Stepwise mutation of an antibody Fv against an HMA domain-containing protein

The target was an HMA domain-containing protein from Spirochaetota.

Target sequence: MITTRIITVKGMHCAGCVRRTEAAATKLPGVSKASADLAGECLSVEFDDASLQAADIVTAVDKLGFQATLN

Starting Fv, with heavy chain (HC) and light chain (LC) each numbered sequentially: VH: QVQLVQSGAEVKETGESLNISCKVSGNPSDVLELSWVRQMPGNGLEWMGRINLKSGNTNYRPSFQGHVTISADKSTSTAYLQWRSLKASDTAMYYCARQLDDEEFDYDYTDALDIWGQGTMVTVSS VL: EIVMTQSPLTLPVTPGAPASISCRSSQSVVGMRGNSYLDWYLQKPGQSPQLLIYLASKRFSGVPDRFSGSGSGTDFTLKISRVEAEDVGVYYCMQHFDDPDFGQGTRLEIK

Folding the sequences together gives this model.
């Protein structure tokens, strides 16, 4: 099922950070859309929850060196 | 064997519209993002913008914002670069290029451009 | 916008000799994990650009080991241990820490 989750992401400071966060999430199998908000310190991800868990997205973003948490 | 196949050379006049294309062939599912790069005659490379083929997100160099439109058709795995009104200074070679898809490189995402199209020469006469 | 400055702009080299190309960025291109978002490209005469080095020092698949990249922060170097005739062309650095910016290019010539 396609679902949307909003993930808190601390440590993004520039457009490049936003770009890499969106790309890392979008690369994951089952993700169709990812949109990061620099000022809101969050990432909105649309994904198939049968193929991907929200924790996997958190892990991918954490690996970039940011601090991602589920809401 | 991912390949980027661009549309053919164009000869246009100022004020005309233009749409050039970049089709992903081979294994299109391996292409996440495409960039457009301009090379004016006798000059260097200039990144114009990019589109993510999964999300539809675009990102433009400010000097091109509003002058060109980058779009894609997911069903055909084709990206487009479009002008509503060409200027003589748009005379250039235009390349599309994909983001490096190195599966061994999981943790430090890179926007390196590893596969390039053959280029589309656009000539705009006043 | 990050200004990328290459030197020299033209590099005549005797076949078999080493070559070194410098690229300096106007600000740091180092990400949160310490990698430098800096690539090197070669455009041979009449051809599309091709990737040589990414993340400052990682050689792209199929690129001969005579090519090496080094540097961090704002100072980067591409080295060719022994220049061959096929290495003729224009070399570009590109940063992608933010929106990508290319250097102005270094034309490598055989003299």
């Amino acid at each position: 099922m396609i679902t949307t989750r909003i993930i808190t992401v601390k440590g993004m400071h520039c457009a490049g950070c936003v770009r890499r966060t969106e790309a890392a999430a979008t690369k994951l199998p089952g993700v169709s859309k990812a949109s990061a908000d620099l000022a809101g310190e969050c990432l909105s991800v649309e994904f198939d929850d049968a193929s991907l868990q929200a924790a996997d997205i958190v892990t991918a973003v954490d690996k970039l060196g940011f601090q991602a948490t589920l809401n | 064997q991912v390949q980027l196949v661009q549309s053919g050379a164009e000869v246009k006049e100022t004020g005309e519209s233009l749409n050039i294309s970049c089709k992903v062939s081979g294994n299109p599912s391996d292409v996440l993002e495409l960039s457009w790069v301009r090379q004016m005659p006798g000059n260097g490379l200039e990144w114009m913008g990019r589109i993510n083929l999964k999300s539809g997100n675009t990102n433009y160099r400010p000097s091109f914002q509003g002058h060109v439109t980058i779009s894609a058709d997911k069903s055909t795995s084709t990206a487009y670069l479009q002008w509503r009104s060409l200027k003589a200074s748009d005379t250039a070679m235009y390349y599309c290029a994909r983001q490096l898809d190195d599966e061994e490189f999981d943790y430090d995402y890179t926007d390196a451009l590893d596969i390039w199209g053959q280029g589309t020469m656009v000539t705009v006469s006043s | 916008e990050i200004v990328m400055t290459q030197s020299p702009l033209t590099l005549p080299v005797t076949p078999g000799a080493p070559a070194s190309i410098s690229c300096r960025s106007s600000q740091s291109v180092v990400g949160m994990r310490g990698n430098s978002y800096l690539d090197w490209y070669l455009q041979k005469p009449g051809q599309s650009p091709q990737l040589l080095i990414y993340l400052a020092s990682k050689r792209f698949s199929g690129v001969p080991d005579r090519f090496s990249g080094s540097g961090s922060g704002t100072d980067f170097t591409l080295k060719i241990s022994r220049v061959e005739a096929e290495d003729v062309g224009v070399y570009y650095c590109m940063q992608h820490f933010d929106d990508p910016d290319f250097g102005q290019g270094t034309r490598l010539e055989i003299k």

All structures and binding outcomes described here came from computational prediction, and none was measured.

Step 1. HC F105Y added a hydroxyl to Phe105, a CDR-H3 residue with no consistent contact with the target. Predicted binding was unchanged, and the starting design remained the incumbent. Tyr105 did not engage the target either, so the hydroxyl presumably had no partner.

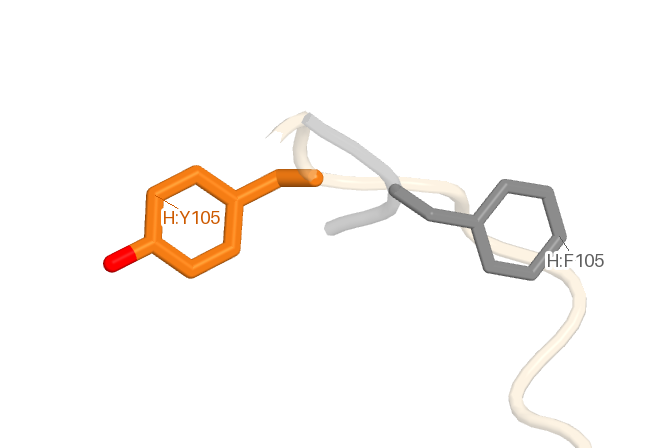
HC F105Y, with the old side chain in gray and the new one in orange; target residues are blue in these close-ups, but none lies near enough to be drawn here. Throughout, dashed lines are the polar contacts of just the one model drawn; only those that persist from model to model count as bonds in the text.

Step 2. HC N57R replaced Asn57 of CDR-H2, which hydrogen-bonded to the backbone of target Ala34, in a strand. The variant underperformed the incumbent in silico and was dropped. Arg57 packed against target Glu22, formed a salt bridge with it and hydrogen-bonded to target Ser35, but the bond to Ala34 was gone. A short amide reaching the backbone may have been worth more than these contacts from a long, flexible side chain.

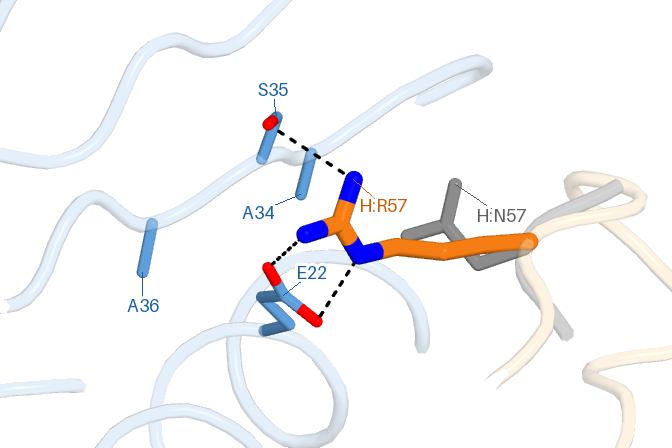
HC N57R with target Glu22, Ala34, Ser35 and Ala36.

Step 3. HC D101E lengthened Asp101 of CDR-H3, which only grazed target Lys27. The mutation made no appreciable difference to predicted binding and was not kept. Glu101 remained at the margin of Lys27, suggesting that extra reach alone did not secure a charge pair. Elsewhere, LC Arg33 stopped packing against target Lys63.

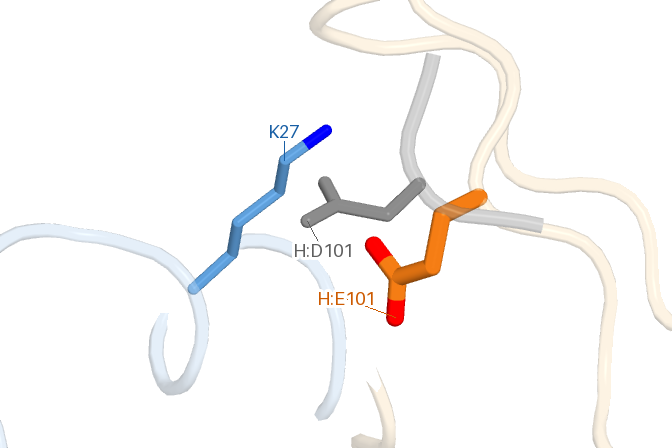
HC D101E with target Lys27.

Step 4. HC S55D placed a carboxylate in CDR-H2, where Ser55 lightly touched target Thr26, Ser32, Lys33 and Ala34. The variant performed on a par with the incumbent in silico, and Ser55 stayed. Asp55 packed against Lys33 and hydrogen-bonded to the Ala34 backbone, while HC Asn57 lost its own bond to that backbone and HC Asn52 gained one to Thr26. One link to the strand had apparently been traded for another.

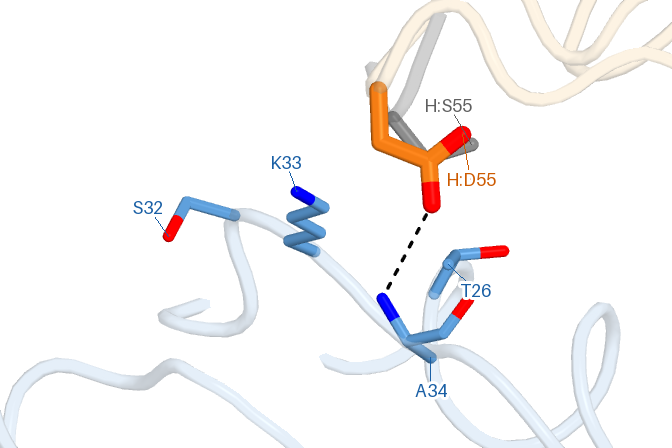
HC S55D with target Thr26, Ser32, Lys33 and Ala34.

Step 5. HC N57Y substituted an aromatic ring for Asn57, the incumbent's hydrogen-bonding partner for the target Ala34 backbone. Predicted binding was reduced, and the mutation was discarded. The modelled pose was too uncertain for contacts to be assigned to Tyr57. Taken with step 2, the result suggested that this position accommodated large side chains poorly.

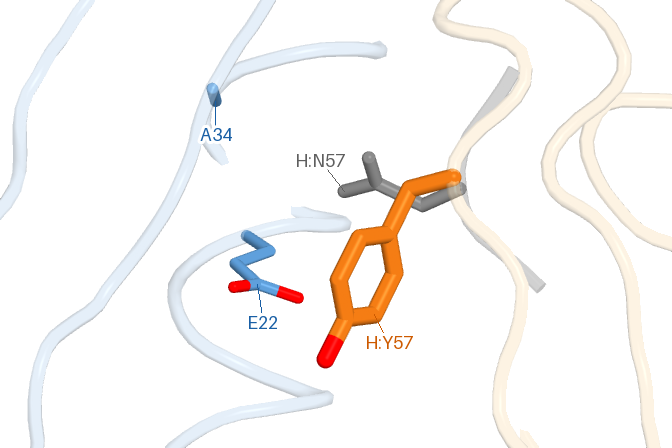
HC N57Y with target Glu22 and Ala34.

Step 6. HC S55L put a hydrophobic side chain in place of Ser55, which brushed target Thr26 and the stretch from Ser32 to Ala34. This was expected to hurt binding and was not carried forward. Leu55 packed against Thr26, Ser32 and Lys33, and HC Tyr109 gained packing with target Lys27 and Leu64. However, HC Tyr107 left target Lys63, and HC Asn57 lost its bond to the Ala34 backbone. Unlike aspartate, leucine could not supply a replacement hydrogen bond, which may explain the difference from step 4.

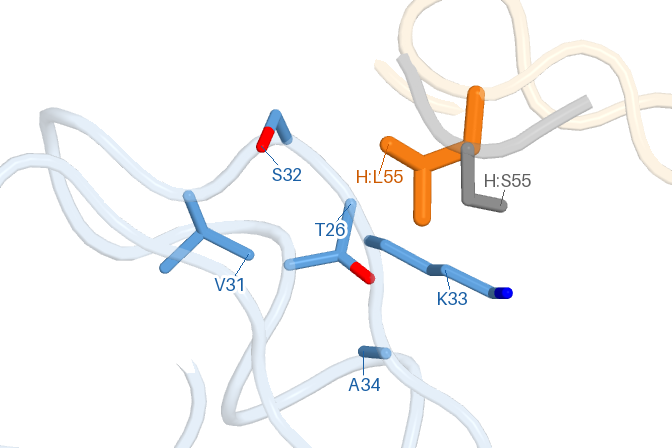
HC S55L with target Thr26, Val31, Ser32, Lys33 and Ala34.

Step 7. LC M32I altered Met32 of CDR-L1, which lay against target Gly65 and Phe66 in a loop. Predicted binding stayed level, so the incumbent was retained. Ile32 covered the same residues, although neighboring LC Arg33 no longer packed against target Lys63. Either nonpolar side chain seemed adequate for this patch.

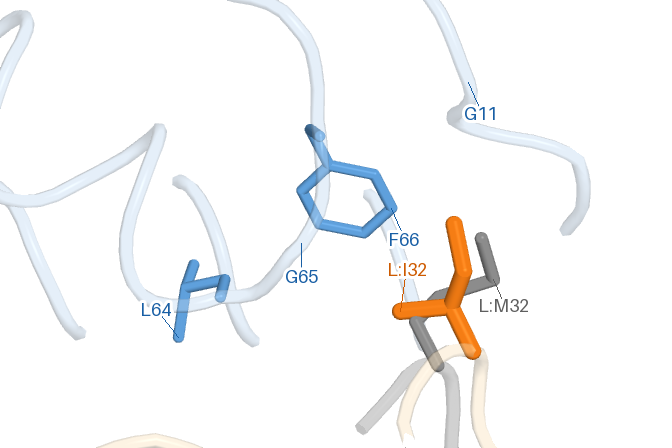
LC M32I with target Gly11, Leu64, Gly65 and Phe66.

Step 8. LC R33M removed the charge of Arg33 in CDR-L1, which hydrogen-bonded to the backbone of target Lys63 and packed against Lys63 and Leu64 at the end of a helix. The mutation was expected neither to help nor to hurt, and it was set aside. Met33 packed against target Leu64 and Gly65 without the hydrogen bond. That bond was therefore probably dispensable, or offset by the nonpolar contact.

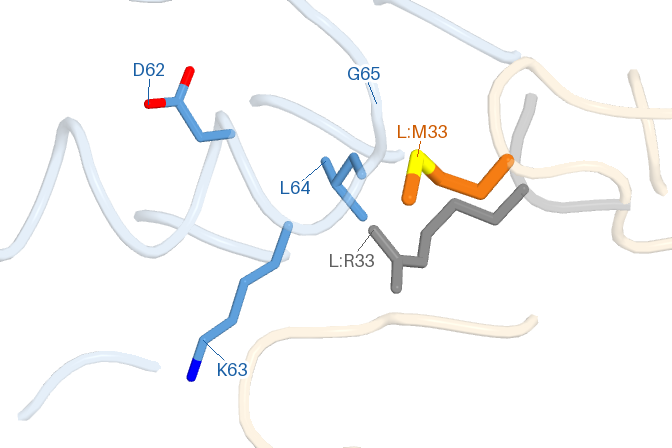
LC R33M with target Asp62, Lys63, Leu64 and Gly65.

Step 9. HC Y107I exchanged Tyr107 of CDR-H3, whose side chain rested on target Lys63, for a smaller, branched residue. In silico the variant was about equal to the incumbent, which stood. Ile107 made only glancing contact with Lys63, implying that packing against this lysine contributed little.

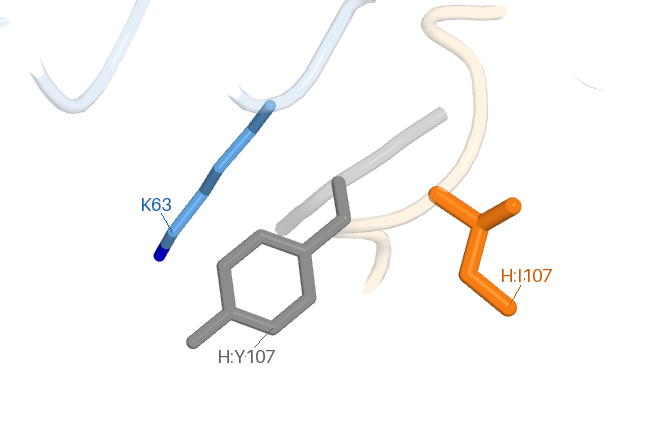
HC Y107I with target Lys63.

Step 10. HC N52L replaced Asn52 of CDR-H2, which just reached target Thr26, with a nonpolar residue of similar size. Predicted binding was much stronger, and the variant became the incumbent. Leu52 packed against Glu22, Ala23 and Thr26 on one face of a target helix. Around it, HC Leu32 gained packing with Ala23, HC Trp47 packed against target Arg19, and HC Arg50 formed a salt bridge with Glu22 while losing its like-charge approach to Arg19. The salt bridge from HC Glu33 to Arg19 was lost, as was the bond from LC Asp98 to the target Gly16 backbone. Leucine probably suited the methyl and methylene groups of this helix face better than an amide did, and the better charge pairing of Arg50 may have added to the gain.

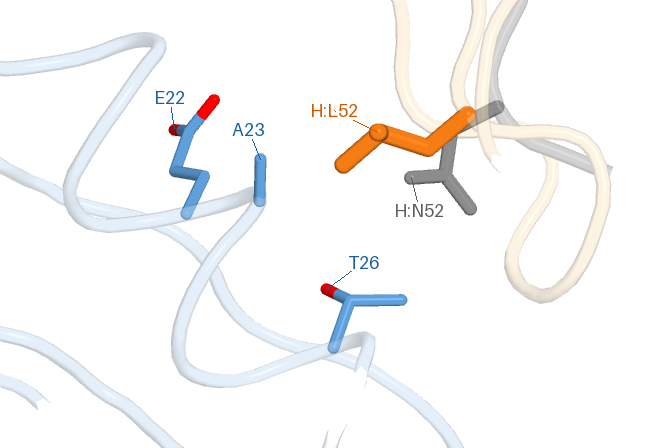
HC N52L with target Glu22, Ala23 and Thr26.

Step 11. HC N59H introduced an imidazole at Asn59 of CDR-H2, which packed against target Arg19 in the new incumbent. Predicted binding was essentially the same, and Asn59 was retained. His59 also packed against Arg19, so the ring appeared to offer little beyond the amide. HC Arg50 again came close to the like charge of Arg19, and HC Tyr107 lost its packing with target Lys63, with no evident net cost.

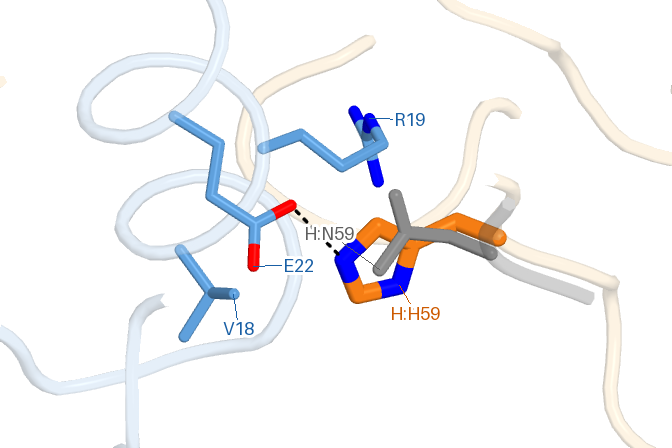
HC N59H with target Val18, Arg19 and Glu22.

Step 12. LC F97I changed Phe97 of CDR-L3, which packed against target Cys14 and used its backbone to hydrogen-bond with the Gly16 backbone and with Arg20. The variant underperformed the incumbent by a wide margin in silico and was rejected. Ile97 kept only the bond to Arg20, and adjacent LC His96 lost its backbone bond to target Arg19. The shorter, β-branched side chain probably could not cover Cys14 as the ring had, loosening the loop's hold on the start of the helix.

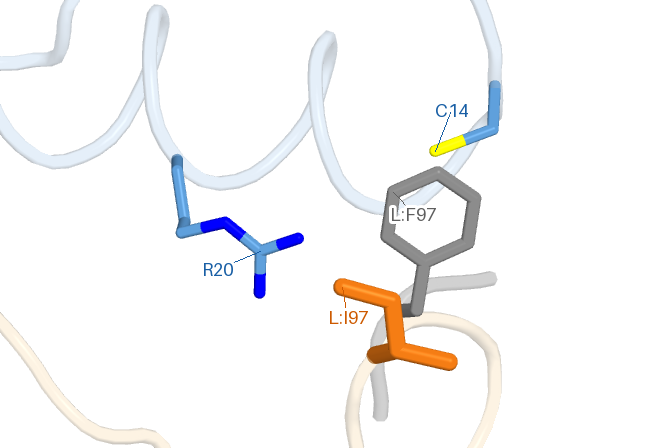
LC F97I with target Cys14 and Arg20.

Step 13. HC D108Y swapped an acid for an aromatic residue at Asp108 of CDR-H3, which had no persistent target contact. Predicted binding was improved, and this design took over as the incumbent, with N52L retained. Tyr108 only skimmed target Arg20 and Leu64, but its neighbor HC Tyr109 gained packing with target Ala24 and Leu64. LC Arg33 lost packing with Leu64 and Gly65, and LC Phe97 lost its backbone bond to target Gly16. The mutated residue's own contacts did not explain the gain, which may have come indirectly from better seating of Tyr109.

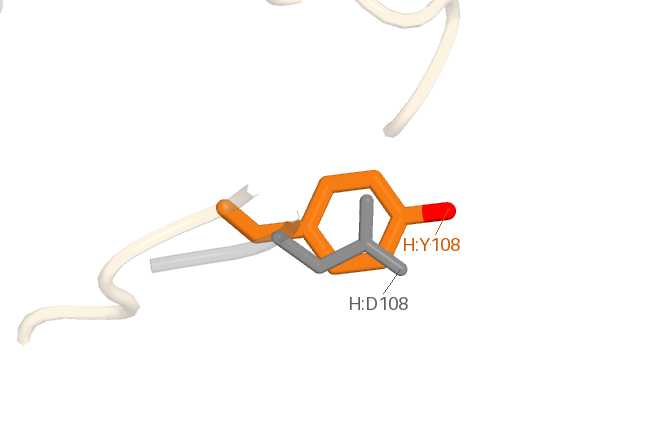
HC D108Y, with no target residue near enough to be drawn.

Step 14. LC F97Y added a hydroxyl to Phe97, which in the incumbent packed against target Cys14 and made a backbone hydrogen bond to Arg20. No clear change in binding was predicted, and the mutation was not adopted. Tyr97 preserved these contacts and restored the backbone bond to target Gly16. Because that bond had now come and gone without deciding the outcome, the aromatic ring on Cys14 was the likelier distinction between phenylalanine or tyrosine and isoleucine.

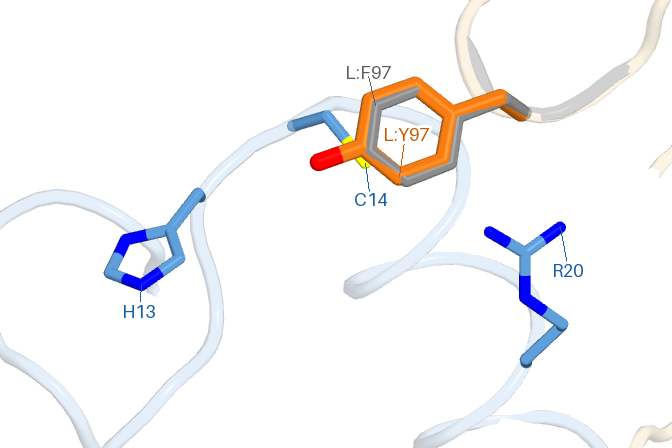
LC F97Y with target His13, Cys14 and Arg20.

Step 15. LC H96N shrank His96 of CDR-L3, whose backbone hydrogen-bonded to target Arg19 and Arg20. The variant outperformed the incumbent in silico and replaced it. Asn96 lost the bond to Arg19, kept the backbone bond to Arg20 and added a side-chain bond to the same arginine. The backbones of HC Tyr108 and Tyr109 also gained hydrogen bonds to Arg20. The compact amide probably both accepted a bond from the guanidinium and left it room to reach CDR-H3.

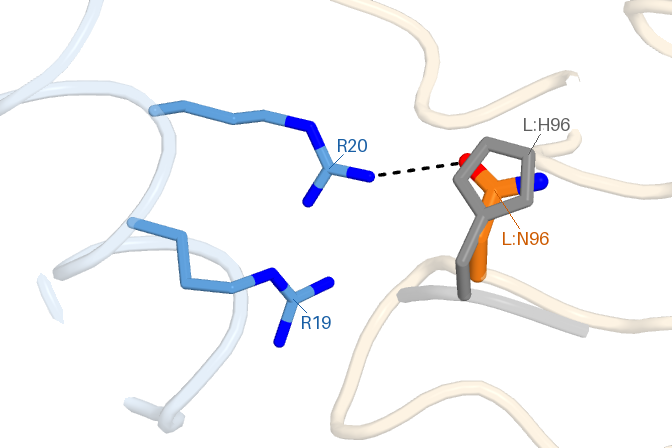
LC H96N with target Arg19 and Arg20.

The best design overall carried HC N52L + HC D108Y + LC H96N. Its predicted binding was much stronger than that of the starting Fv, and its interface was modelled with confidence.

Final sequence: VH: QVQLVQSGAEVKETGESLNISCKVSGNPSDVLELSWVRQMPGNGLEWMGRILLKSGNTNYRPSFQGHVTISADKSTSTAYLQWRSLKASDTAMYYCARQLDDEEFDYYYTDALDIWGQGTMVTVSS VL: EIVMTQSPLTLPVTPGAPASISCRSSQSVVGMRGNSYLDWYLQKPGQSPQLLIYLASKRFSGVPDRFSGSGSGTDFTLKISRVEAEDVGVYYCMQNFDDPDFGQGTRLEIK

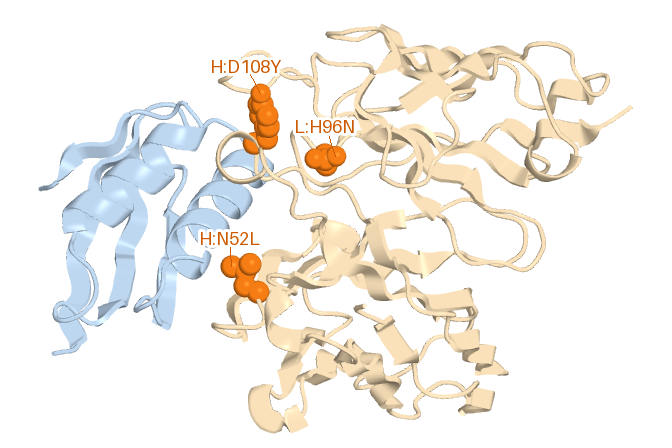
The final complex, with the target in pale blue, the Fv in pale orange and the side chains that differ from the starting design as orange spheres.

The predictions favored a binder centered on the target helix running through Arg19 to Lys27. Its Ala23 and Thr26 face was best matched by nonpolar side chains, above all leucine at HC 52, while HC Tyr109 covered Ala23, Ala24 and nearby Leu64. Tyrosine was preferred to aspartate at HC 108, perhaps for its effect on Tyr109. Target Arg20 favored hydrogen-bond acceptors, supplied by a small amide at LC 96 and by backbone groups of CDR-H3 and CDR-L3. Complementary charges surrounded the helix in the final model: HC Asp111 paired with Arg19 and Arg20, LC Asp99 with Arg19, HC Arg50 with Glu22, and HC Asp101 and Asp106 with Lys27. The individual worth of these pairs was not isolated.

On the flanks, the predictions favored an aromatic ring at LC 97 over target Cys14, and small polar residues at HC 55 and 57 that preserved a hydrogen bond to the Ala34 backbone. HC Lys54 bonded to the backbones of target Thr26, Leu28 and Val31 in both the starting and final models but was never varied. LC 32, LC 33 and HC 107, facing target Lys63 to Phe66, tolerated the substitutions tried, as did HC 59, 101 and 105. The changes to avoid, by these predictions, were isoleucine at LC 97, arginine or tyrosine at HC 57 and leucine at HC 55, even where they brought new contacts.